# Fitting a minibinder to Na(+)-translocating NADH-quinone reductase subunit F

This site asks a binder to cover hydrophobic side chains on a helix and a neighbouring sheet while also accommodating a lysine-rich loop. Burying the greasy surfaces can pay, but stripping water from the nearby charges costs energy unless they find partners.

The target is Na(+)-translocating NADH-quinone reductase subunit F from Flavobacteriales, possibly a single domain of it: MEPLSQQDLHHLAMNHVGKELEKQGFEFIAINSQLKKHPQFVCVDKPTNTLHFVMVQAVTYPDNPADYDVLFMETFINHAKGKKAKVLFAGVGFANAEDFEKPILKNQDYILHYEGIKEIL

The starting binder has 90 residues: SLALLDLPYEEWTKRFREASAAGGEAALEFILRLLAAYIEYRRRKRESGGEEEEEEYFEEEEEDYFDEEEEDELMFDFILLMLRVYLRRQ

Folding the sequences together gives this model.
Amino acid sequence: MEPLSQQDLHHLAMNHVGKELEKQGFEFIAINSQLKKHPQFVCVDKPTNTLHFVMVQAVTYPDNPADYDVLFMETFINHAKGKKAKVLFAGVGFANAEDFEKPILKNQDYILHYEGIKEIL
Amino acid sequence: SLALLDLPYEEWTKRFREASAAGGEAALEFILRLLAAYIEYRRRKRESGGEEEEEEYFEEEEEDYFDEEEEDELMFDFILLMLRVYLRRQ
């Protein structure tokens, strides 16, 4: 059986975060799920029509999903300011449901840990 | 190689931290490798006029918000931030 790739985990994380953004009333302008591409979501907050860039991170146990890449985030925030956009961060953690020390396998259950969206800028 | 530029930025950060832990020489070598790859990438882009680029397909609901120049600027600025951090630690 094959482990989930980082791209697979990224897709799972984005699906989870995307559903929460919809429930909160955001409207999507752009979505990009490629690992190199940022932000993962460009959306607007109605009724304010304020632009939001949403950065999504997928990690596996024992990495902390709340611990984002500070160096990259600093670079990204500077570009977001030029667009007059708010910056949101959503970290999603994954673990093998049977043994936290094993990789997460395709077509097997996993545990998802998610603490919500954090406002960065 | 240009393959470095296709890695997620999280992988760049991870490798930079690992190289920093191994010593300043390794960290600088990694940064210079990224910079060299970026310079060659920009050179090819200028000379080809985009002719040799892979065609981009948009999947349903997947559209780039930043144009290519903005994405390249973000990449370059991240390399420069790594270099600035490295130099401050010396």
């Amino acid at each position: 059986m094959e482990p989930l790739s980082q791209q697979d985990l990224h897709h799972l994380a984005m699906n989870h975060v995307g559903k929460e953004l919809e429930k909160q009333g955001f409207e999507f302008i752009a979505i990009n799920s490629q690992l190199k591409k940022h932000p993962q979501f460009v959306c607007v907050d109605k009724p304010t029509n304020t632009l939001h860039f949403v950065m999504v991170q997928a990690v596996t146990y024992p990495d902390n999903p709340a611990d984002y890449d500070v160096l990259f985030m600093e670079t990204f925030i500077n570009h977001a300011k030029g667009k007059k956009a708010k910056v949101l961060f959503a970290g999603v953690g994954f673990a093998n449901a049977e043994d936290f020390e094993k990789p997460i396998l395709k077509n097997q259950d996993y545990i998802l840990h998610y603490e919500g969206i954090k406002e960065i800028l | 190689s240009l393959a470095l530029l296709d890695l997620p930025y999280e992988e760049w950060t991870k490798r930079f931290r690992e190289a920093s832990a191994a010593g300043g020489e390794a960290a600088l070598e990694f940064i210079l490798r990224l910079l060299a790859a970026y310079i060659e990438y920009r050179r090819r882009k200028r000379e080809s006029g985009g002719e040799e680029e892979e065609e981009e397909y948009f999947e349903e609901e997947e559209e780039d918000y930043f144009d290519e120049e903005e994405e390249d600027e973000l990449m370059f600025d991240f390399i420069l931030l790594m270099l600035r951090v490295y130099l401050r630690r010396q």

All structures and binding changes here are computed, with none confirmed by measurement. Every mutation is in the binder, and each trial builds on the current lead, initially the starting design.

## Trial 1: F16Y, E62I, E73I, F78M

The F16Y/E62I/E73I/F78M variant should bind less tightly than the current lead. In helix 4, Met78 keeps phenylalanine's partners and Ile73 gains packing on target His79. But Tyr16 leaves target Leu71, and Ile62 cannot reproduce glutamate's hydrogen bonds to target Ser33. The adjacent backbone bond to target Ile31 also goes, so a loosened binder loop may contribute.

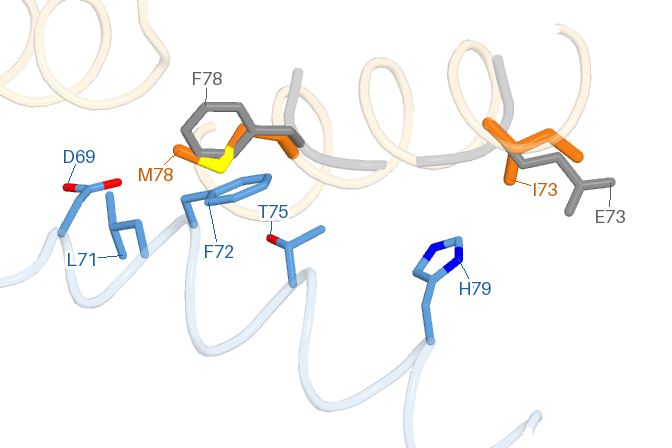
F78M and E73I near target Leu71, Phe72, Thr75 and His79, with old side chains gray, new ones orange and target residues blue. These views use one predicted model apiece and draw its polar contacts as dashes; the text follows the consensus of the predictions, so the two can differ.

## Trial 2: M75H, L81T

Assuming the binder acquires M75H and L81T, the complex is predicted to be far less stable. Thr81 keeps target Leu71 but trades packing on target Glu74 for a hydrogen bond to target Thr75. His75 loses methionine's glancing contact with target Lys36, and the binder's N-terminal backbone bonds to that lysine disappear. The new hydrogen bond apparently cannot compensate.

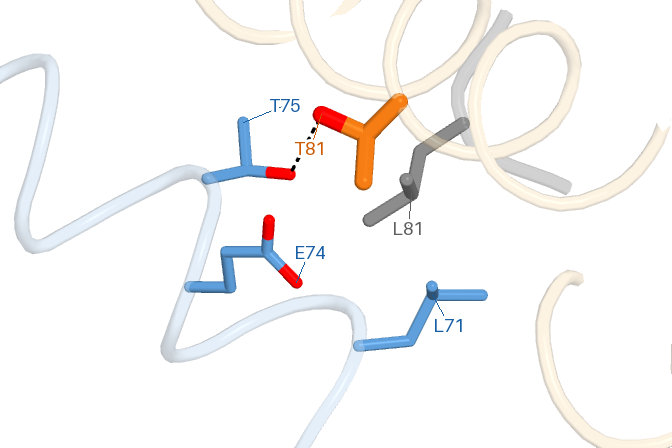
L81T beside target Leu71, Glu74 and Thr75.

## Trial 3: Y9F, E70D, L74F, M75F

Introduced into the binder, Y9F, E70D, L74F and M75F sharply compromise predicted affinity. Asp70 retains the salt bridge to target Lys83, and Phe74 keeps leucine's partners. Phe9, however, holds target Phe72 while losing target Lys36 and His38, and Phe75 finds no steady partner. A weaker grip on the target's lysine-rich loop is one possible cause.

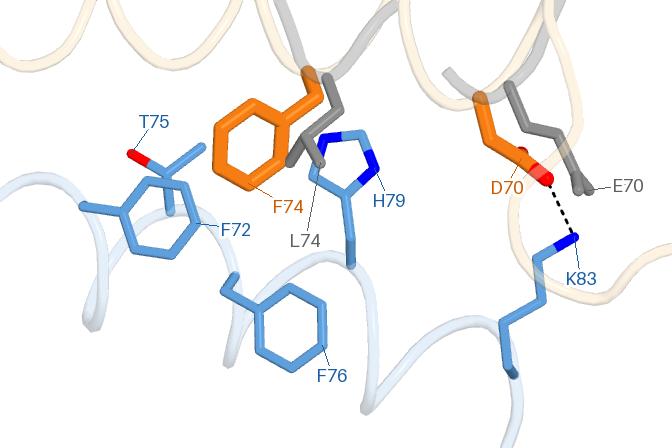
L74F and E70D with target Phe72, Thr75, Phe76, His79 and Lys83.

## Trial 4: E71L, M75H

My short verdict on the prediction for E71L with M75H is much worse. Binder Glu71 packs against target Lys37 and pairs with its charge, whereas leucine merely grazes target His38. His75 again has no steady contact, and binder Glu62 loses its bonds to target Ser33. A new salt bridge from binder Asp6 to target Lys36 seems insufficient compensation.

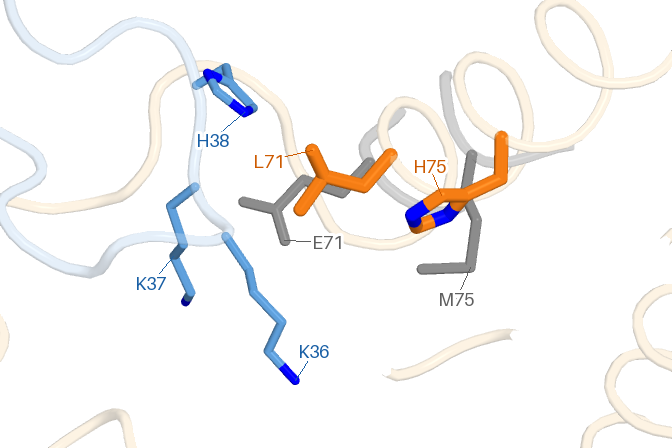
E71L and M75H near target Lys36, Lys37 and His38.

## Trial 5: R17H, E61F

For R17H with E61F, the computed call is weakened binding. Position 17 has no steady target contact either way. The previously free loop position 61 now packs on target Ile31, but binder Glu62 stops doing so, suggesting that one contact simply displaces another.

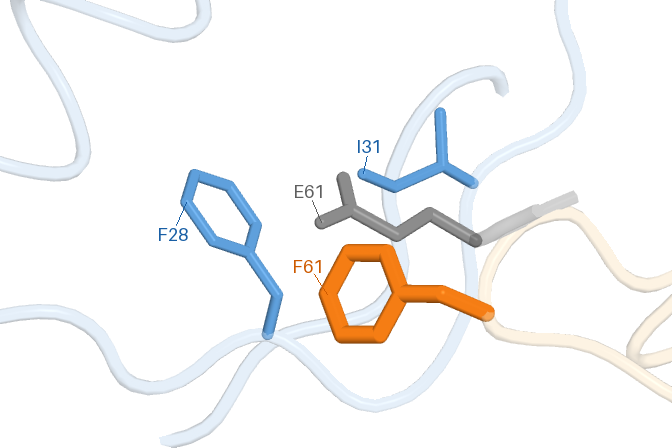
E61F near target Phe28 and Ile31.

## Trial 6: W12L, F78Y

The W12L/F78Y variant should bind more tightly, and it becomes the current lead. Tyr78 keeps aromatic packing on target Leu71, Phe72 and Thr75, with no hydrogen bond seen for its hydroxyl. Leu12 gives up tryptophan's faint contact with target Lys36, and binder Met82 replaces Phe16 against target Leu71. Helix 4 may sit better, but neither mutation can take the credit alone.

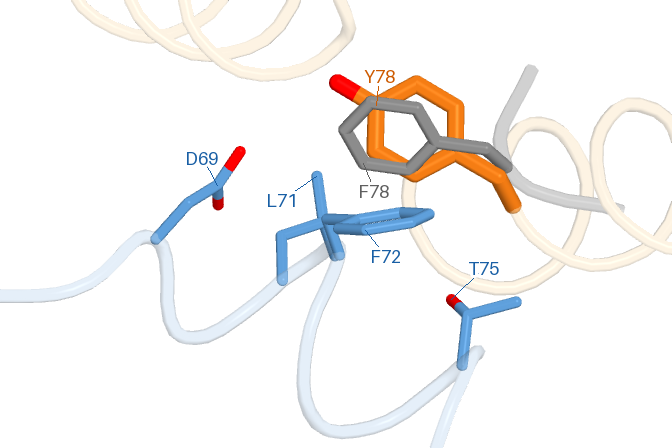
F78Y with target Asp69, Leu71, Phe72 and Thr75.

## Trial 7: Y57V, F58Y

With Y57V and F58Y, the complex is expected to be about as stable as before. Neither loop position contacts the target steadily, before or after, which probably explains the tolerance. The current lead stays.

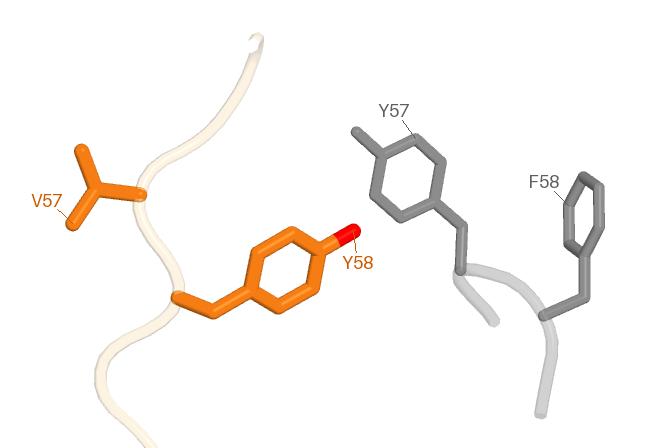
Y57V and F58Y, with the old binder laid onto the new pose and no target residue close enough to draw.

## Trial 8: E63K, E70A, L74E, D77E

Together, E63K, E70A, L74E and D77E severely compromise predicted affinity. The complex cannot be modelled reliably, so the new contacts are unknown. Ala70 cannot bridge to target Lys83, and Glu74 puts a charge where leucine nestles against target Phe72 and Phe76. Both are plausible liabilities, though the charge reversal at 63 and the longer acid facing target His79 may also matter.

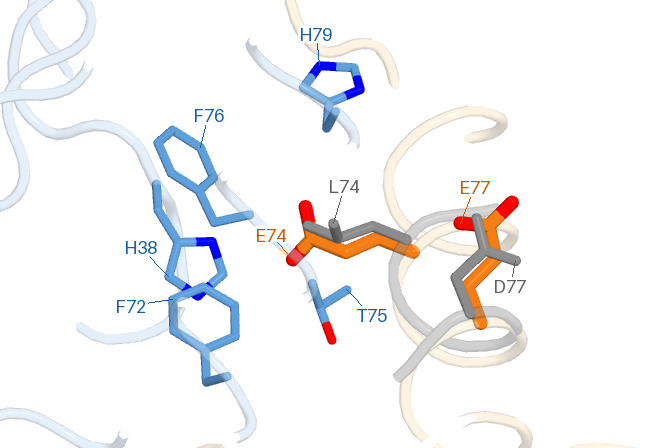
L74E and D77E near target Phe72, Thr75, Phe76 and His79.

## Trial 9: E10N, E59G, D64S, E73Q

In a word, the prediction for E10N, E59G, D64S and E73Q is better, and all are carried forward. Gln73 packs on target His79, which glutamate only brushes, and binder Tyr9 regains target His38. Yet Ser64 surrenders a hydrogen bond to target Asn32 and a salt bridge to target Lys37. Asn10 stays marginal to target Asp69, and Gly59 stays free. Each mutation removes a negative charge, so reduced repulsion or cheaper desolvation may contribute.

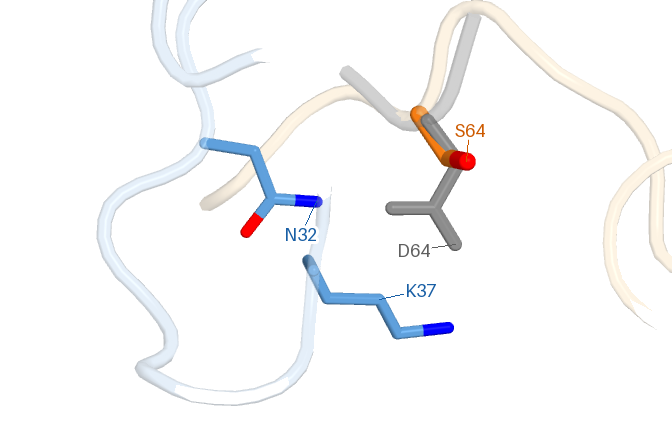
D64S beside target Asn32 and Lys37.

## Trial 10: R42M, E71M, Y78F, L81T

The computed call for R42M, E71M, Y78F and L81T is weaker binding than the current lead's. Position 42 remains outside the interface. Met71 packs on target Lys37 but cannot form glutamate's salt bridge. Phe78 loses target Thr75, while Thr81 bonds to it and releases target Glu74. Lost charge pairing and thinner packing could both matter.

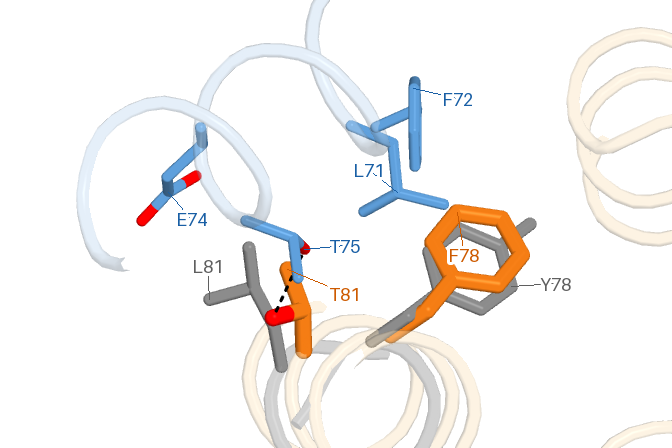
Y78F and L81T with target Leu71, Phe72, Glu74 and Thr75.

## Trial 11: L7Q, E63R, Y65D, L74I

The L7Q/E63R/Y65D/L74I variant should bind far less tightly. Positions 7 and 63 remain peripheral, but Asp65 abandons tyrosine's hydrophobic seat on target Ile29, Val42 and Phe53. Ile74 loses target Thr75 and Phe76, perhaps because it branches closer to the backbone than leucine. Both hydrophobic patches thus lose cover, and binder Glu62 releases target Ser33.

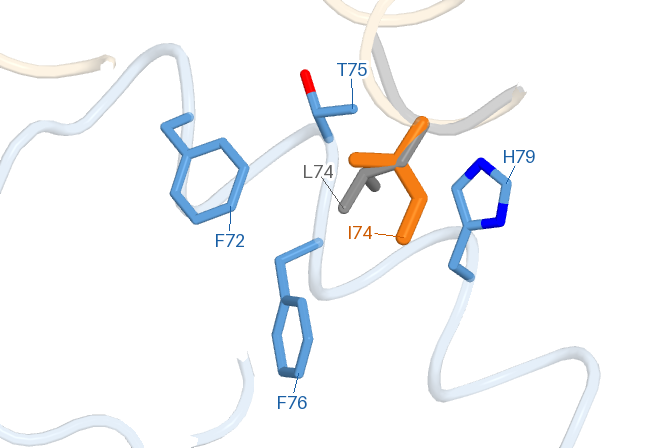
L74I facing target Phe72, Thr75, Phe76 and His79.

## Trial 12: E62N, F66S, Y78W, L81R

If the binder acquires E62N, F66S, Y78W and L81R, the modelled complex is much less stable. Asn62 loses target Ser33, Ser66 vacates phenylalanine's place among target Pro39, Phe53, Phe76 and Lys83, and Trp78 loses target Thr75. Arg81 gains a salt bridge to target Glu74, but the bridge to target Lys37 and the hydrogen bond to target His79 break. The scattered losses seem to outweigh that gain.

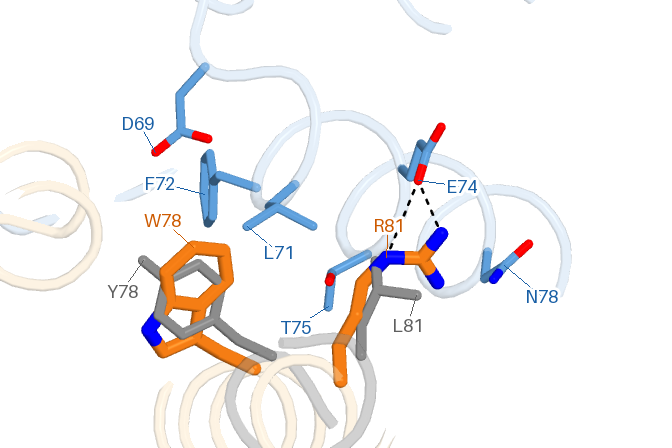
L81R and Y78W near target Leu71, Phe72, Glu74 and Thr75.

## Trial 13: F58Y, M75H

Introducing F58Y and M75H lowers predicted affinity. Neither position has steady target contacts, before or after, although binder Glu71 stops packing on target Lys37. Since F58Y is tolerated in trial 7, suspicion falls on His75, perhaps through an indirect effect on helix 4.

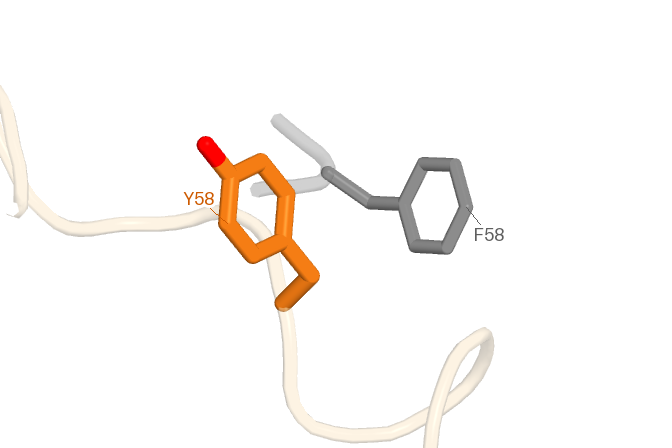
F58Y, with the old binder laid onto the new pose and no target residue near enough to draw.

## Trial 14: E62A, E63L, F66H, L81N

I would sum up the prediction for E62A, E63L, F66H and L81N as worse. Ala62 cannot bond to target Ser33, Leu63 picks up target Ile29, and His66 leaves phenylalanine's site for target Lys37. Asn81 adds hydrogen bonds to target Glu74, Thr75 and the Leu71 backbone. The pose shifts, however, pulling binder Tyr65 off target Phe53 and binder Leu74 off target Thr75, so the new bonds may come at the expense of fit.

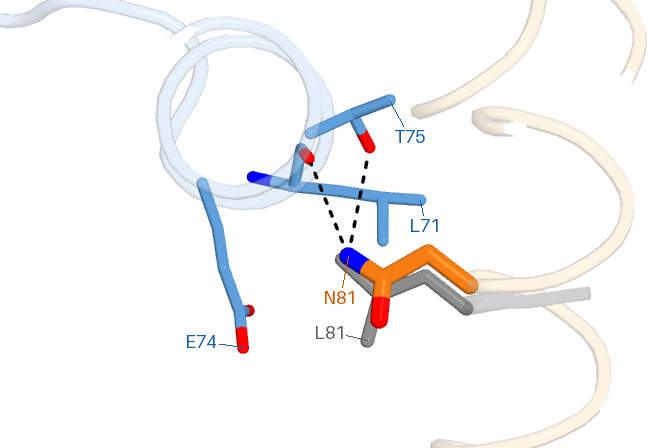
L81N beside target Leu71, Glu74 and Thr75.

## Trial 15: R17L, F66L

For R17L with F66L, computed binding is essentially unchanged, and the current lead stays. Position 17 still has no steady partner. Leu66 loses phenylalanine's packing and only skims target His38, Pro39 and Lys83. The contacts do not explain this tolerance, but the ring appears dispensable here.

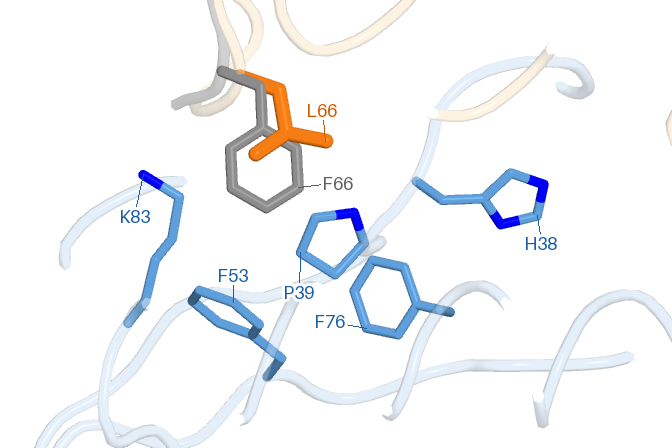
F66L with target His38, Pro39, Phe53, Phe76 and Lys83.

## Trial 16: L7Y, F66D, Y78V, M82L

The L7Y/F66D/Y78V/M82L variant should bind much less tightly, and its placement is too uncertain to assign contacts. Asp66 brings charge to a largely hydrophobic site, while valine is probably too short to replace Tyr78 across the target helix. Effects from position 7, near target Lys36, and position 82, on target Leu71, cannot be separated out.

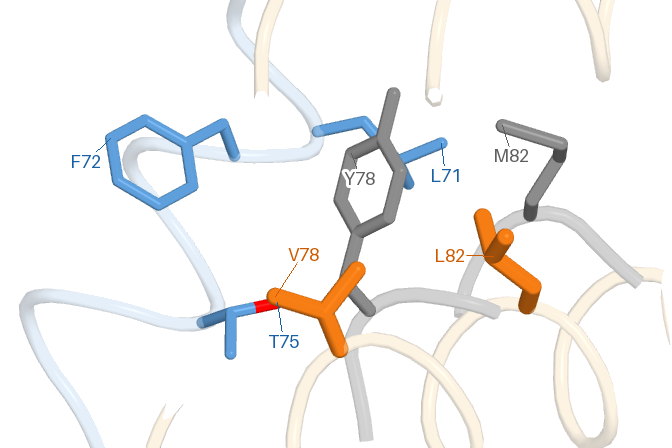
Y78V and M82L near target Leu71, Phe72 and Thr75.

## Trial 17: Y65L, E71M, Y78L, M82V

Given Y65L, E71M, Y78L and M82V, the complex is predicted to be far less stable. Leu65 leaves tyrosine's site and just reaches target Ala30, Leu78 only skims the target helix, and Val82 loses target Leu71. Met71 packs on target Lys37 and His38 but forfeits the salt bridge. Hydrophobicity without sufficient reach seems inadequate.

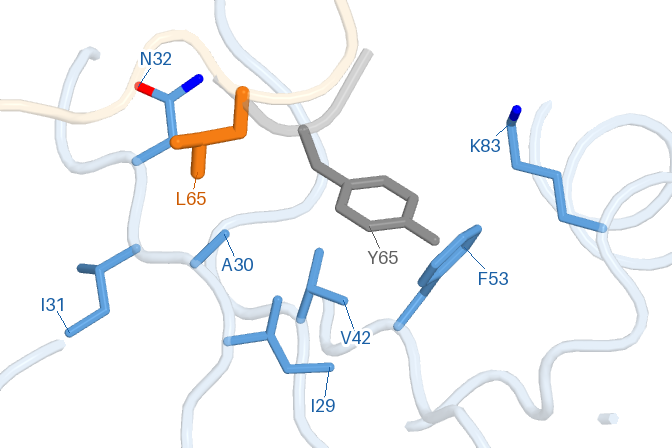
Y65L with target Ile29, Ala30, Val42 and Phe53.

## Trial 18: N10S, Y78F, L81Q, M82L

Once introduced, N10S, Y78F, L81Q and M82L reduce predicted affinity. Ser10 stays marginal to target Asp69, and Phe78 again loses target Thr75. Gln81 exchanges leucine's packing for a hydrogen bond to target Glu74, while Leu82 only brushes target Leu71. Binder Phe16 returns to that leucine as Thr13 leaves it, apparently without making up for helix 4's looser fit.

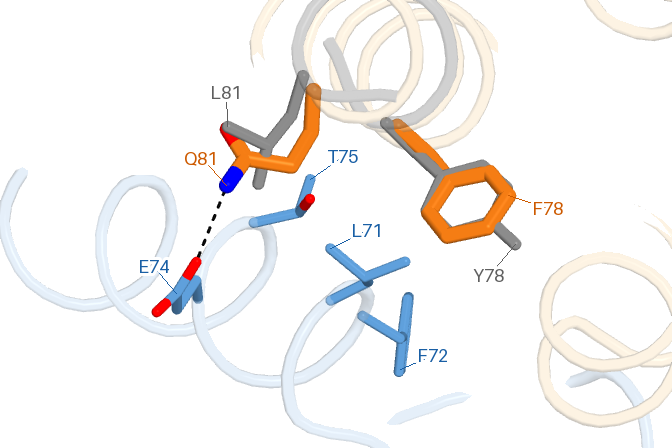
Y78F and L81Q with target Leu71, Phe72, Glu74 and Thr75.

## The final design

The best design comes from trial 9 and carries E10N, W12L, E59G, D64S, E73Q and F78Y. Its interface is modelled with confidence, and it is predicted to bind better than the starting binder.

Its sequence is: SLALLDLPYNELTKRFREASAAGGEAALEFILRLLAAYIEYRRRKRESGGEEEEEEYFGEEEESYFDEEEEDQLMFDYILLMLRVYLRRQ

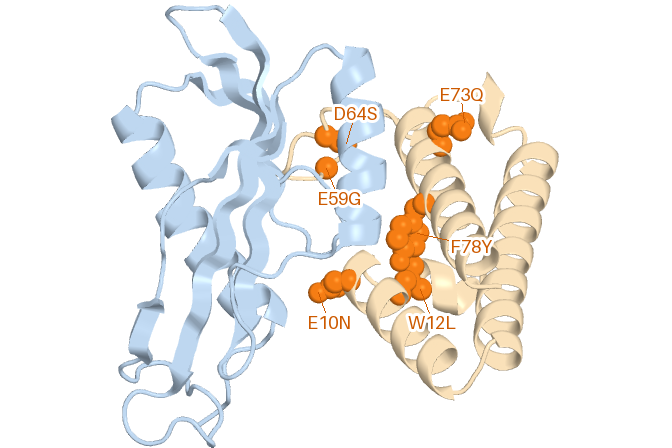
The whole final complex, with the target pale blue, the binder pale orange and side chains that differ from the start as orange spheres.

## What this target wants

The predictions favor broad hydrophobic cover of the target helix from Leu71 to Phe76, supplied by binder Leu74, Tyr78, Leu81 and Met82 and flanked by Tyr9 and Thr13. They also favor a large aromatic, binder Tyr65, over target Ile29, Val42 and Phe53. Binder position 66 accepts phenylalanine or leucine.

Around that packing, they favor binder Glu62 bonding to target Ser33, Glu70 and Glu71 pairing with target Lys83 and Lys37, and Gln73 and Asp77 meeting target His79. Other acids appear expendable, since the lead improves in prediction when those at binder positions 10, 59, 64 and 73 are neutralized together.

The predictions argue against polar residues at binder positions 66 and 81, charge at 65 or 74, smaller side chains at 65 and 78, and replacing Met75 with a ring. Every trial combines mutations, so these preferences are inferences from groups of changes.